The chemical problem at this site on elongation factor P is that greasy and charged groups sit side by side. Its strands and loops offer aromatic rings, a methionine and a proline among several acidic side chains, so a binder has to cover the nonpolar parts without stranding a charge or an unpaired backbone group. The binder here is a nanobody. None of these binders has been made or assayed; the structures and the binding effects are all computed.

Target sequence: MAIKAIDLRRGMAVNHKEGIWICVDNQKVAKGNWRSYQVIQLKNIKTGQLIEDRFRTDEGFEQAILDRKPMEYLFTEGTNAILMDTDSYEQIPLDMELLGDAKKFLQPNIEIMVALLDGVPVTAEMPNTVELKVIDTPPEVKGATVTNVGKEAKCEGGAVVKVPQFIKIGETIRIDTRTGEYTGRAN

Starting nanobody: EVQLVESGGGLVQPGGSLRLSCAASGRTFSLLDMGWFRQAPGQEREFVALIRRDGSRIDYSDSAKGRFTISRDNAKNTVYLQMNSLKPEDTGVYFCAAIDFDEGGKAYWGQGTQVTVSS

Co-folded model of the target and the binder:
Amino acid sequence: MAIKAIDLRRGMAVNHKEGIWICVDNQKVAKGNWRSYQVIQLKNIKTGQLIEDRFRTDEGFEQAILDRKPMEYLFTEGTNAILMDTDSYEQIPLDMELLGDAKKFLQPNIEIMVALLDGVPVTAEMPNTVELKVIDTPPEVKGATVTNVGKEAKCEGGAVVKVPQFIKIGETIRIDTRTGEYTGRAN
Amino acid sequence: EVQLVESGGGLVQPGGSLRLSCAASGRTFSLLDMGWFRQAPGQEREFVALIRRDGSRIDYSDSAKGRFTISRDNAKNTVYLQMNSLKPEDTGVYFCAAIDFDEGGKAYWGQGTQVTVSS
């Protein structure tokens, strides 16, 4: 079924140039002329290639329908995260490459939003925030000054995150999984 | 390396009960999440139950809820699966799993114990 370029929204999938692409951004441009166009960023679901191109506002795309499910992370087997559908309890392997750098934030029973095309996972998203326990970090550097350049903290699961100097071993911290950045204490 | 030894399988009539045990060694048991999976002939391995290392969170498959109870004894390095009201469709090889999240969520598996439910 065709969808017009102007109606394509972030997260929708389309068939384009012999592949399936996810819309990352779509902006209408209406400068100078009585005809406007869309500047659309697309990401190939198989290769991760990002392109940006211009399309007429009424240009048709064949939409690929994705089935989106929350799934619970159970464990890792080889290069796959084994996930469980929280409703049916069926298990599927997810290629951890689909999580990118965020895979280091995997924790027991964390919920991952998976998009499937014909039953095959094609994208996966971590929760925006995770809580990790600090297992190693240098002692606080004391001084009369000020501005704190932070320090590295190693967390359970293998993540290394830059944190304020006051963070101690044993604390649980919040992390934005999209940026990898510390966002606060959890306890 | 985690080593797992299951026991307690056997032949039982429908409606009967069995208690499976899995003894773990090779890693500090209190750091491992423990679970049970099963596999019938010609079928894929199927989730049954999972208990977190602190014992506070337990997950069951739909087929296990209300009939099976997973528990752990950290002093004995053992996880249990109490199976009640057994049905023929519960027949299969039951595998113990240990999951080490300090090793990236790596799973270790036992050799399995056969459970057969038939009249």

Numbering runs sequentially along each chain, with no antibody scheme. I label target residues as such, and all others belong to the nanobody. At the start, framework residues F37, F47 and W109 cover a patch formed by target F75, M84, Y89 and Q91, CDR2 reaches toward target E72 and E156, and CDR3 lies along the strand carrying target T76. Each mutant is made from, and compared with, the parent sequence, meaning the best design so far.

## Mutant 1: G104N/G105S

As for G104N/G105S, the binder is predicted to end up binding far worse. In the parent sequence, both CDR3 glycines hydrogen bond to target T76, with G105 pairing backbone to backbone. The mutant has no reliable docked structure. Glycine allows close approach and unusual backbone angles, either of which could matter here, though this pair can't tell us which position is responsible.

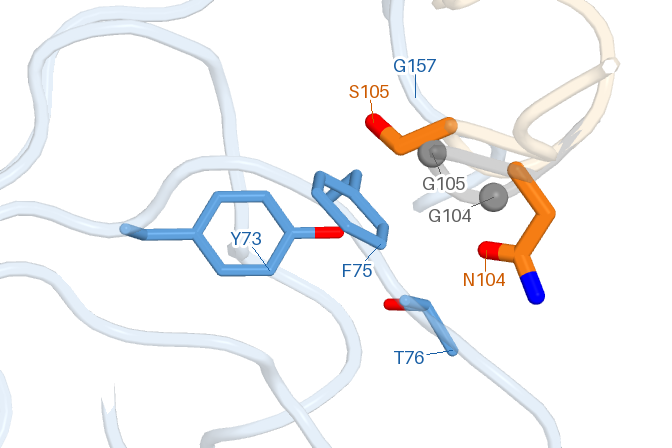
G104N/G105S near target Y73, F75, T76 and G157, with old side chains in gray, new ones in orange and target residues in blue. Only one of the repeated predictions is pictured each time, with dashes for its possible hydrogen bonds; the text goes by what most predictions agree on, which may be fewer bonds.

## Mutant 2: G105T

For the G105T variant, we'd expect binding to be much weaker than the parent sequence's. Changing this one glycine is enough to leave the binding geometry uncertain. Threonine branches right beside the backbone, and I suspect that gets in the way of the main-chain pairing with target T76.

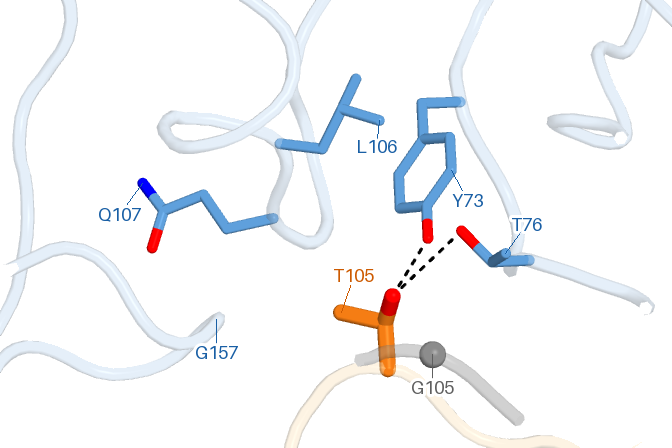
G105T with target Y73, T76, L106 and Q107.

## Mutant 3: R57Y

With R57Y in place, predicted binding rises. This CDR2 arginine forms a salt bridge with target E72 and rests against target N109; tyrosine keeps only the latter contact. Elsewhere, D33 meets target P108, F37 reaches target L74, and R45 gains a backbone hydrogen bond to target Q91, which F37 and F47 stop touching. That resettling may outweigh the lost salt bridge. R57Y joins the parent sequence.

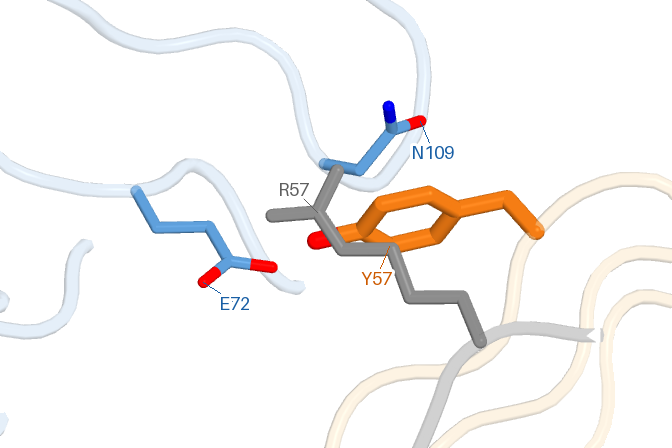
R57Y beside target E72 and N109.

## Mutant 4: R53N/F101L/G104I/A107G

As for R53N/F101L/G104I/A107G, the modelled binder ends up binding far worse, and it can't be placed with any certainty. In the parent sequence, R53 in CDR2 pairs with target E156. In CDR3, F101 lies against target Q107, P108, E156 and G157, G104 bonds to target T76, and A107 touches target F75. With all of these disturbed together, no single mutation can take the blame.

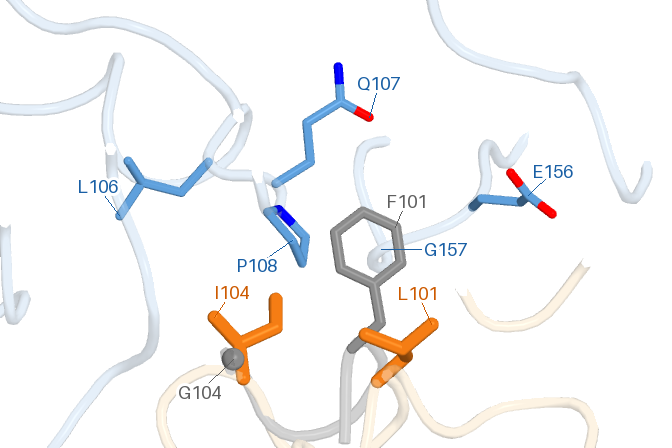
F101L and G104I overlaid on the parent's pose, near target Q107, P108, E156 and G157.

## Mutant 5: L31D

For the L31D variant, we'd expect weaker binding than the parent sequence's. Neither leucine nor aspartate at this CDR1 position makes lasting contact with the target. F101 does shift, leaving target E156 and G157 for target Y73, so the effect may be indirect, but the contacts offer no clear explanation.

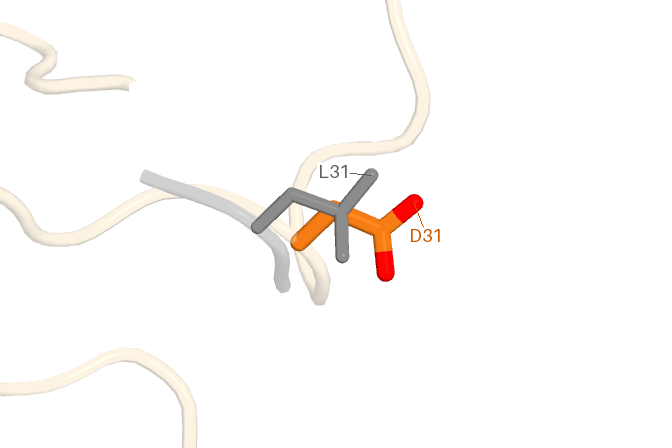
L31D, with no target residue close enough to draw.

## Mutant 6: D33N

With D33N in place, predicted binding stays about level. Aspartate at this CDR1 position sits against target P108, while the similarly sized asparagine only grazes it, and Y57 picks up a hydrogen bond to target E72. The charge at position 33 seems to matter little in this background. The parent sequence keeps D33.

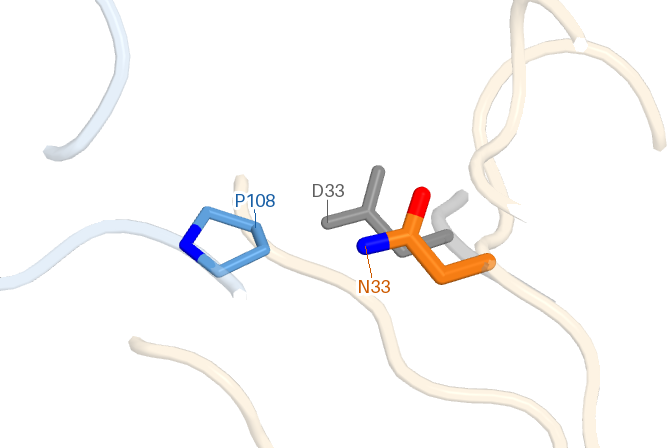
D33N next to target P108.

## Mutant 7: F101P

As for F101P, the binder is expected to bind far worse. The phenylalanine ring spans two target loops, at Q107 and P108 on one side and E156 and G157 on the other, and with proline no dependable complex emerges. Proline has little reach, lacks a backbone NH and restricts the chain, so it probably costs both packing and CDR3 shape.

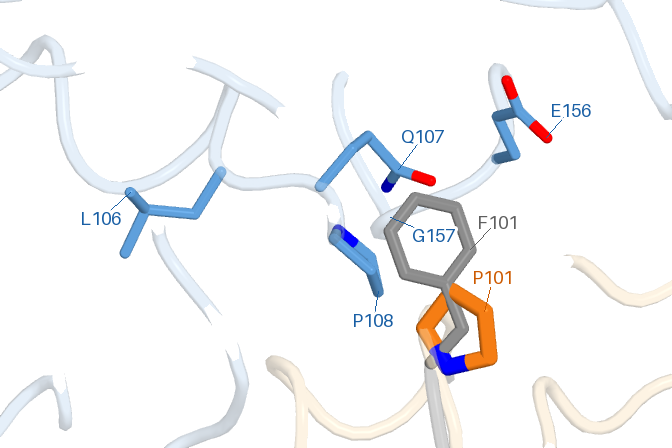
F101P among target L106, Q107, P108, E156 and G157.

## Mutant 8: F101R

For the F101R variant, we'd expect binding to be much weaker than the parent sequence's. Arginine might look like a partner for target E156, but the model finds no convincing way to dock this mutant. My reading is that a flexible, charged side chain is a poor substitute for a flat ring against target P108.

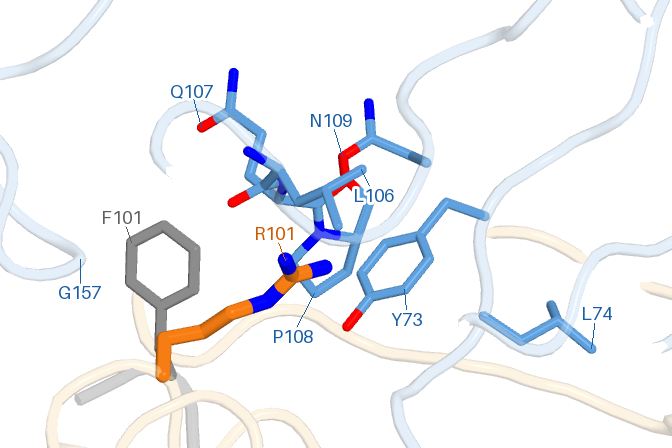
F101R overlaid on the parent's pose, near target Y73, Q107, P108 and G157.

## Mutant 9: G105Q

With G105Q in place, predicted binding falls sharply. The backbone pairing with target T76 again gives way to an uncertain placement. Glutamine is flexible and unbranched near the main chain, so threonine's branching can't be the whole story. Position 105 more likely has no room for a side chain, or needs a conformation that favors glycine.

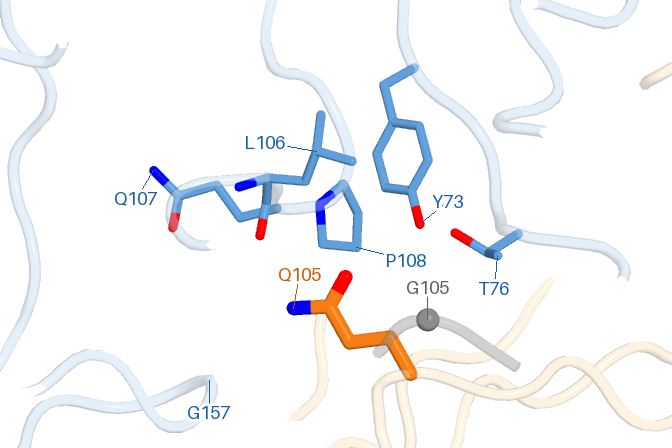
G105Q overlaid on the parent's pose, near target Y73, T76, Q107 and P108.

## Mutant 10: R52G

As for R52G, the binder is predicted to end up binding far worse. In this parent sequence, R52 in CDR2 hydrogen bonds to target Q107, and the glycine mutant has no well-defined position on the target. Glycine both removes that side chain and loosens the backbone, and this mutant can't separate the two effects.

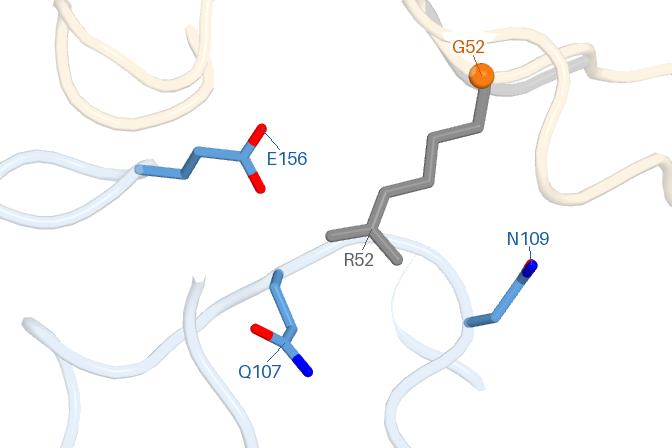
R52G with target Q107, N109 and E156.

## Mutant 11: D33Y/Y57D/F101K/D102E

For the D33Y/Y57D/F101K/D102E variant, we'd expect weaker binding than the parent sequence's. Y33 still touches target P108, but D57 gives up the contact with target N109. K101 keeps to target Q107 and P108, adding a backbone hydrogen bond to the former, so a docked complex is possible without the ring. D102 in CDR3 only brushes target G157 and G158, whereas E102 pairs with the G157 backbone and presses against target E156, acid against acid.

Elsewhere, R52 gains a salt bridge with target E72, but R53 nears the like-charged target K133, S61 and D62 lose contacts with target Y89, and G104 loses its bond to target T76. The losses apparently dominate, though I can't assign them to one mutation.

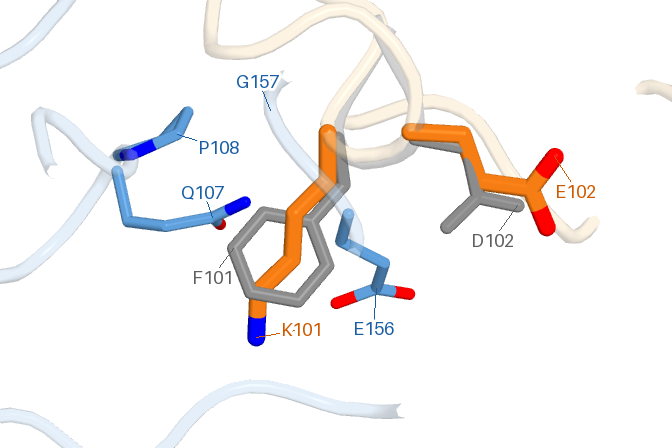
F101K and D102E near target Q107, P108, E156 and G157, with the parent overlaid on the mutant's pose.

## Mutant 12: G104E

With G104E in place, predicted binding drops steeply. G104 makes a backbone hydrogen bond to target T76, and the glutamate version yields no trustworthy complex. Unlike the asparagine and isoleucine tried earlier, this substitution stands alone. All three are consistent with CDR3 needing glycine's conformational freedom here.

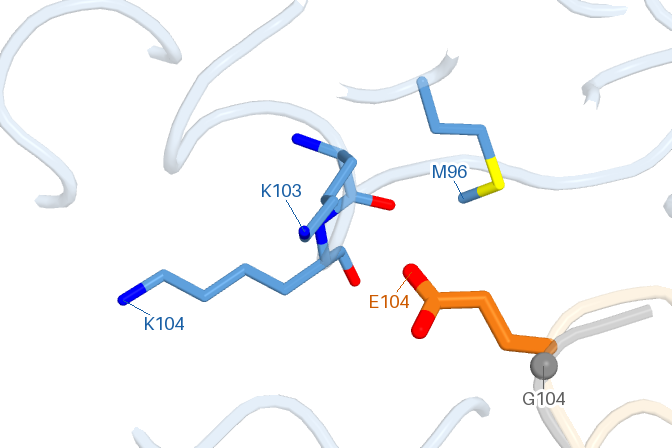
G104E overlaid on the parent's pose, near target M96, K103 and K104.

## Mutant 13: L31D/D33N/D59E/D102I

As for L31D/D33N/D59E/D102I, the modelled binder ends up binding better. I102 lies against target E156 and pairs with the backbone of target G157, much as E102 does but without the negative charge. N33 hydrogen bonds to target N109, and I99 picks up target P108, while F101 leaves target G157 and D62 loses its hydrogen bond to target Y89.

The charges are hardly ideal: D31 now sits near target E156, R53 approaches target K133, and E59 in CDR2 stays close to target E72, just like D59. Since L31D alone is predicted to hurt and D33N alone to be neutral, D102I is a tempting explanation, but no mutant isolates it. All four mutations go into the parent sequence.

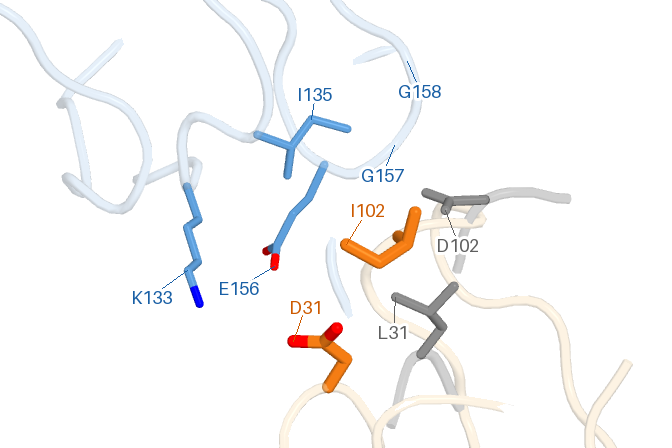
D102I and L31D with target K133, I135, E156 and G157.

## Mutant 14: D31K

For the D31K variant, we'd expect binding to be much weaker than the new parent sequence's. On paper, lysine turns the repulsion between D31 and target E156 into an attraction, yet the docking becomes unreliable. Target K133 is also nearby and already faces R53, so another positive charge may be one too many. The contacts don't settle it.

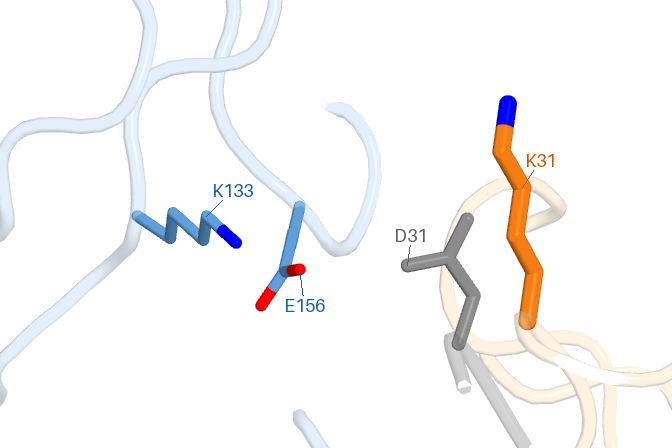
D31K near target K133 and E156.

## Mutant 15: I102G/A107Y

With I102G/A107Y in place, predicted binding falls a long way, and no clear binding mode remains. Glycine removes the side chain resting on target E156 and may loosen the backbone paired with target G157. Tyrosine puts a large ring where a methyl group meets target F75. Either could upset CDR3.

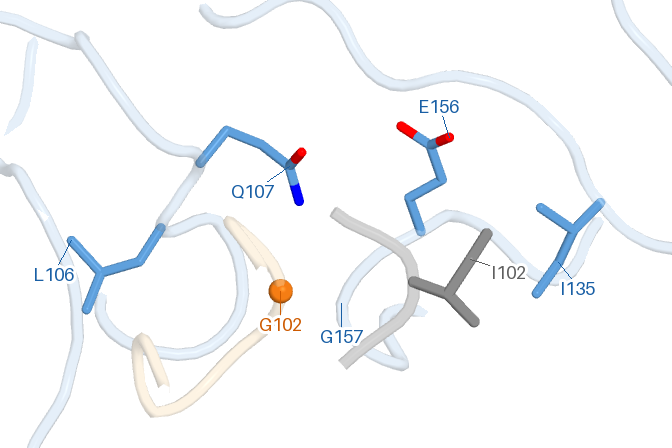
I102G overlaid on the parent's pose, near target I135, E156 and G157.

## Mutant 16: R52S/Y57R

As for R52S/Y57R, the binder is predicted to end up binding better. By now R52 only skims target N109, and Y57 makes just glancing contact with target E72 and N109. S52 stays off the target, while R57 recovers its salt bridge to target E72 and its packing against target N109. A107 also regains backbone pairing with target T76.

This reverses R57Y, but in new surroundings. Perhaps arginine at 57 works better without a second arginine at 52, although the two mutations aren't separated here. The result also suggests that R52G suffers from glycine itself, or from that parent's reliance on the bond to target Q107. Both mutations carry forward.

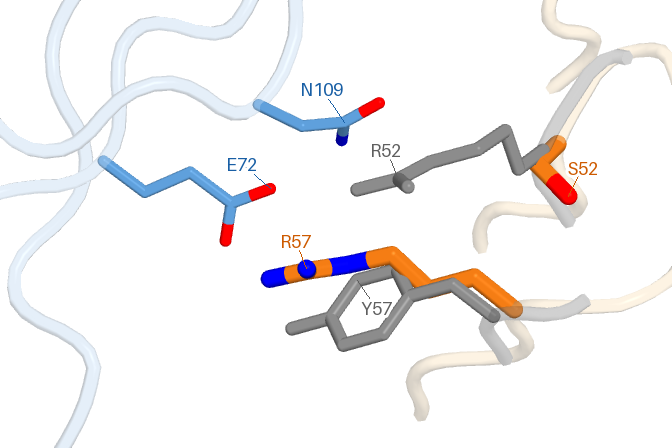
Y57R and R52S with target E72 and N109.

## Mutant 17: F101W

For the F101W variant, we'd expect binding on par with the parent sequence's. Tryptophan keeps phenylalanine's contact with target P108 and extends to target Q107, and R53 is no longer close to target K133. Aromatic rings generally stack well on proline, and the bigger one appears to fit without adding anything overall. F101 stays.

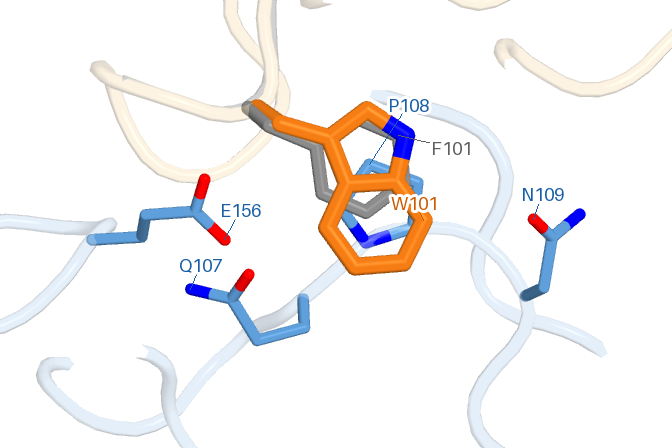
F101W with target Q107, P108, N109 and E156.

## Mutant 18: N33W

With N33W in place, predicted binding falls sharply. Tryptophan lies against target P108 and N109 but loses asparagine's hydrogen bond to the latter. R57 also loses its salt bridge to target E72, and I99 comes off target P108. F101 and G104 gain backbone bonds to target G157 and T76 respectively, and D31 moves clear of target E156, but that isn't enough. The bulky ring probably displaces more useful contacts than it makes.

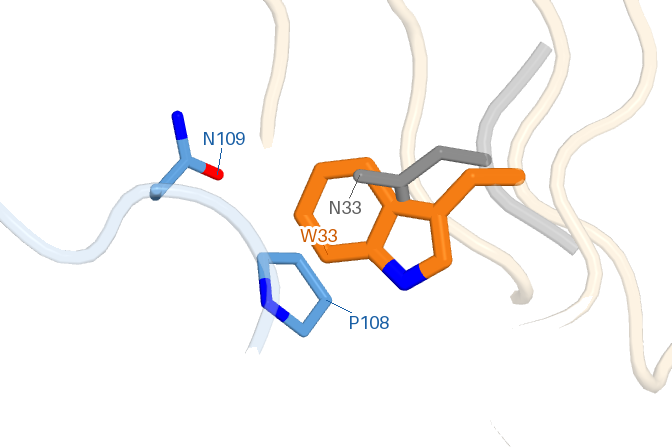
N33W beside target P108 and N109.

## What this target wants

The best design overall is mutant 16, which carries L31D/D33N/R52S/D59E/D102I relative to the start, with R57 restored. It is predicted to bind far better than the starting nanobody, and its interface is modelled with confidence.

Final sequence: EVQLVESGGGLVQPGGSLRLSCAASGRTFSDLNMGWFRQAPGQEREFVALISRDGSRIEYSDSAKGRFTISRDNAKNTVYLQMNSLKPEDTGVYFCAAIDFIEGGKAYWGQGTQVTVSS

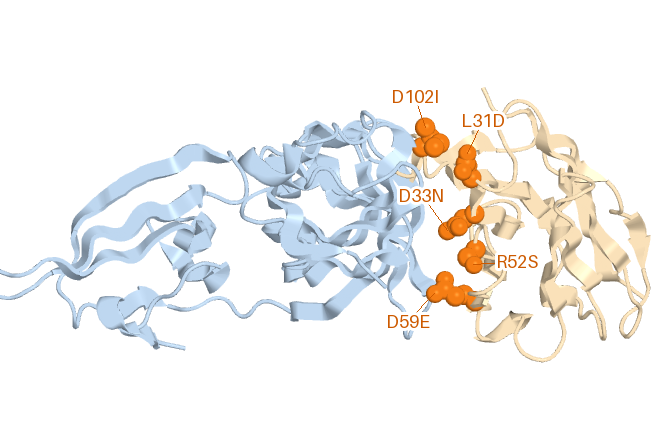
The final complex, with the target in pale blue, the nanobody in pale orange and side chains that differ from the start as orange spheres.

The predictions favor a CDR3 that meets the target through its backbone, with G104 bonded to target Y73, G105 and A107 to target T76, and I102 to target G157. Keep both glycines, since every mutant replacing either is predicted to bind far worse. Position 101 does best with phenylalanine or tryptophan against target P108, and poorly with proline or arginine. A nonpolar residue at 102 and alanine at 107 look sensible, although neither is tested alone.

In the other loops, the predictions favor a compact polar residue at 33 over tryptophan, and R57 facing target E72 when paired with S52. Avoid glycine at 52 and lysine at 31. R53 supplies a salt bridge to target E156, but nearby charges are an unreliable guide, as the best design still has D31 and E59 close to target acids.

The rest of the modelled interface is never mutated, so its importance is inferred from contacts alone. F37, I99 and W109 surround target F75, F47 covers target M84 and Y89, residues 60 to 62 also meet target Y89, and R45 pairs with target E77. I'd keep the nonpolar cover over that patch and the positive charge at its edge.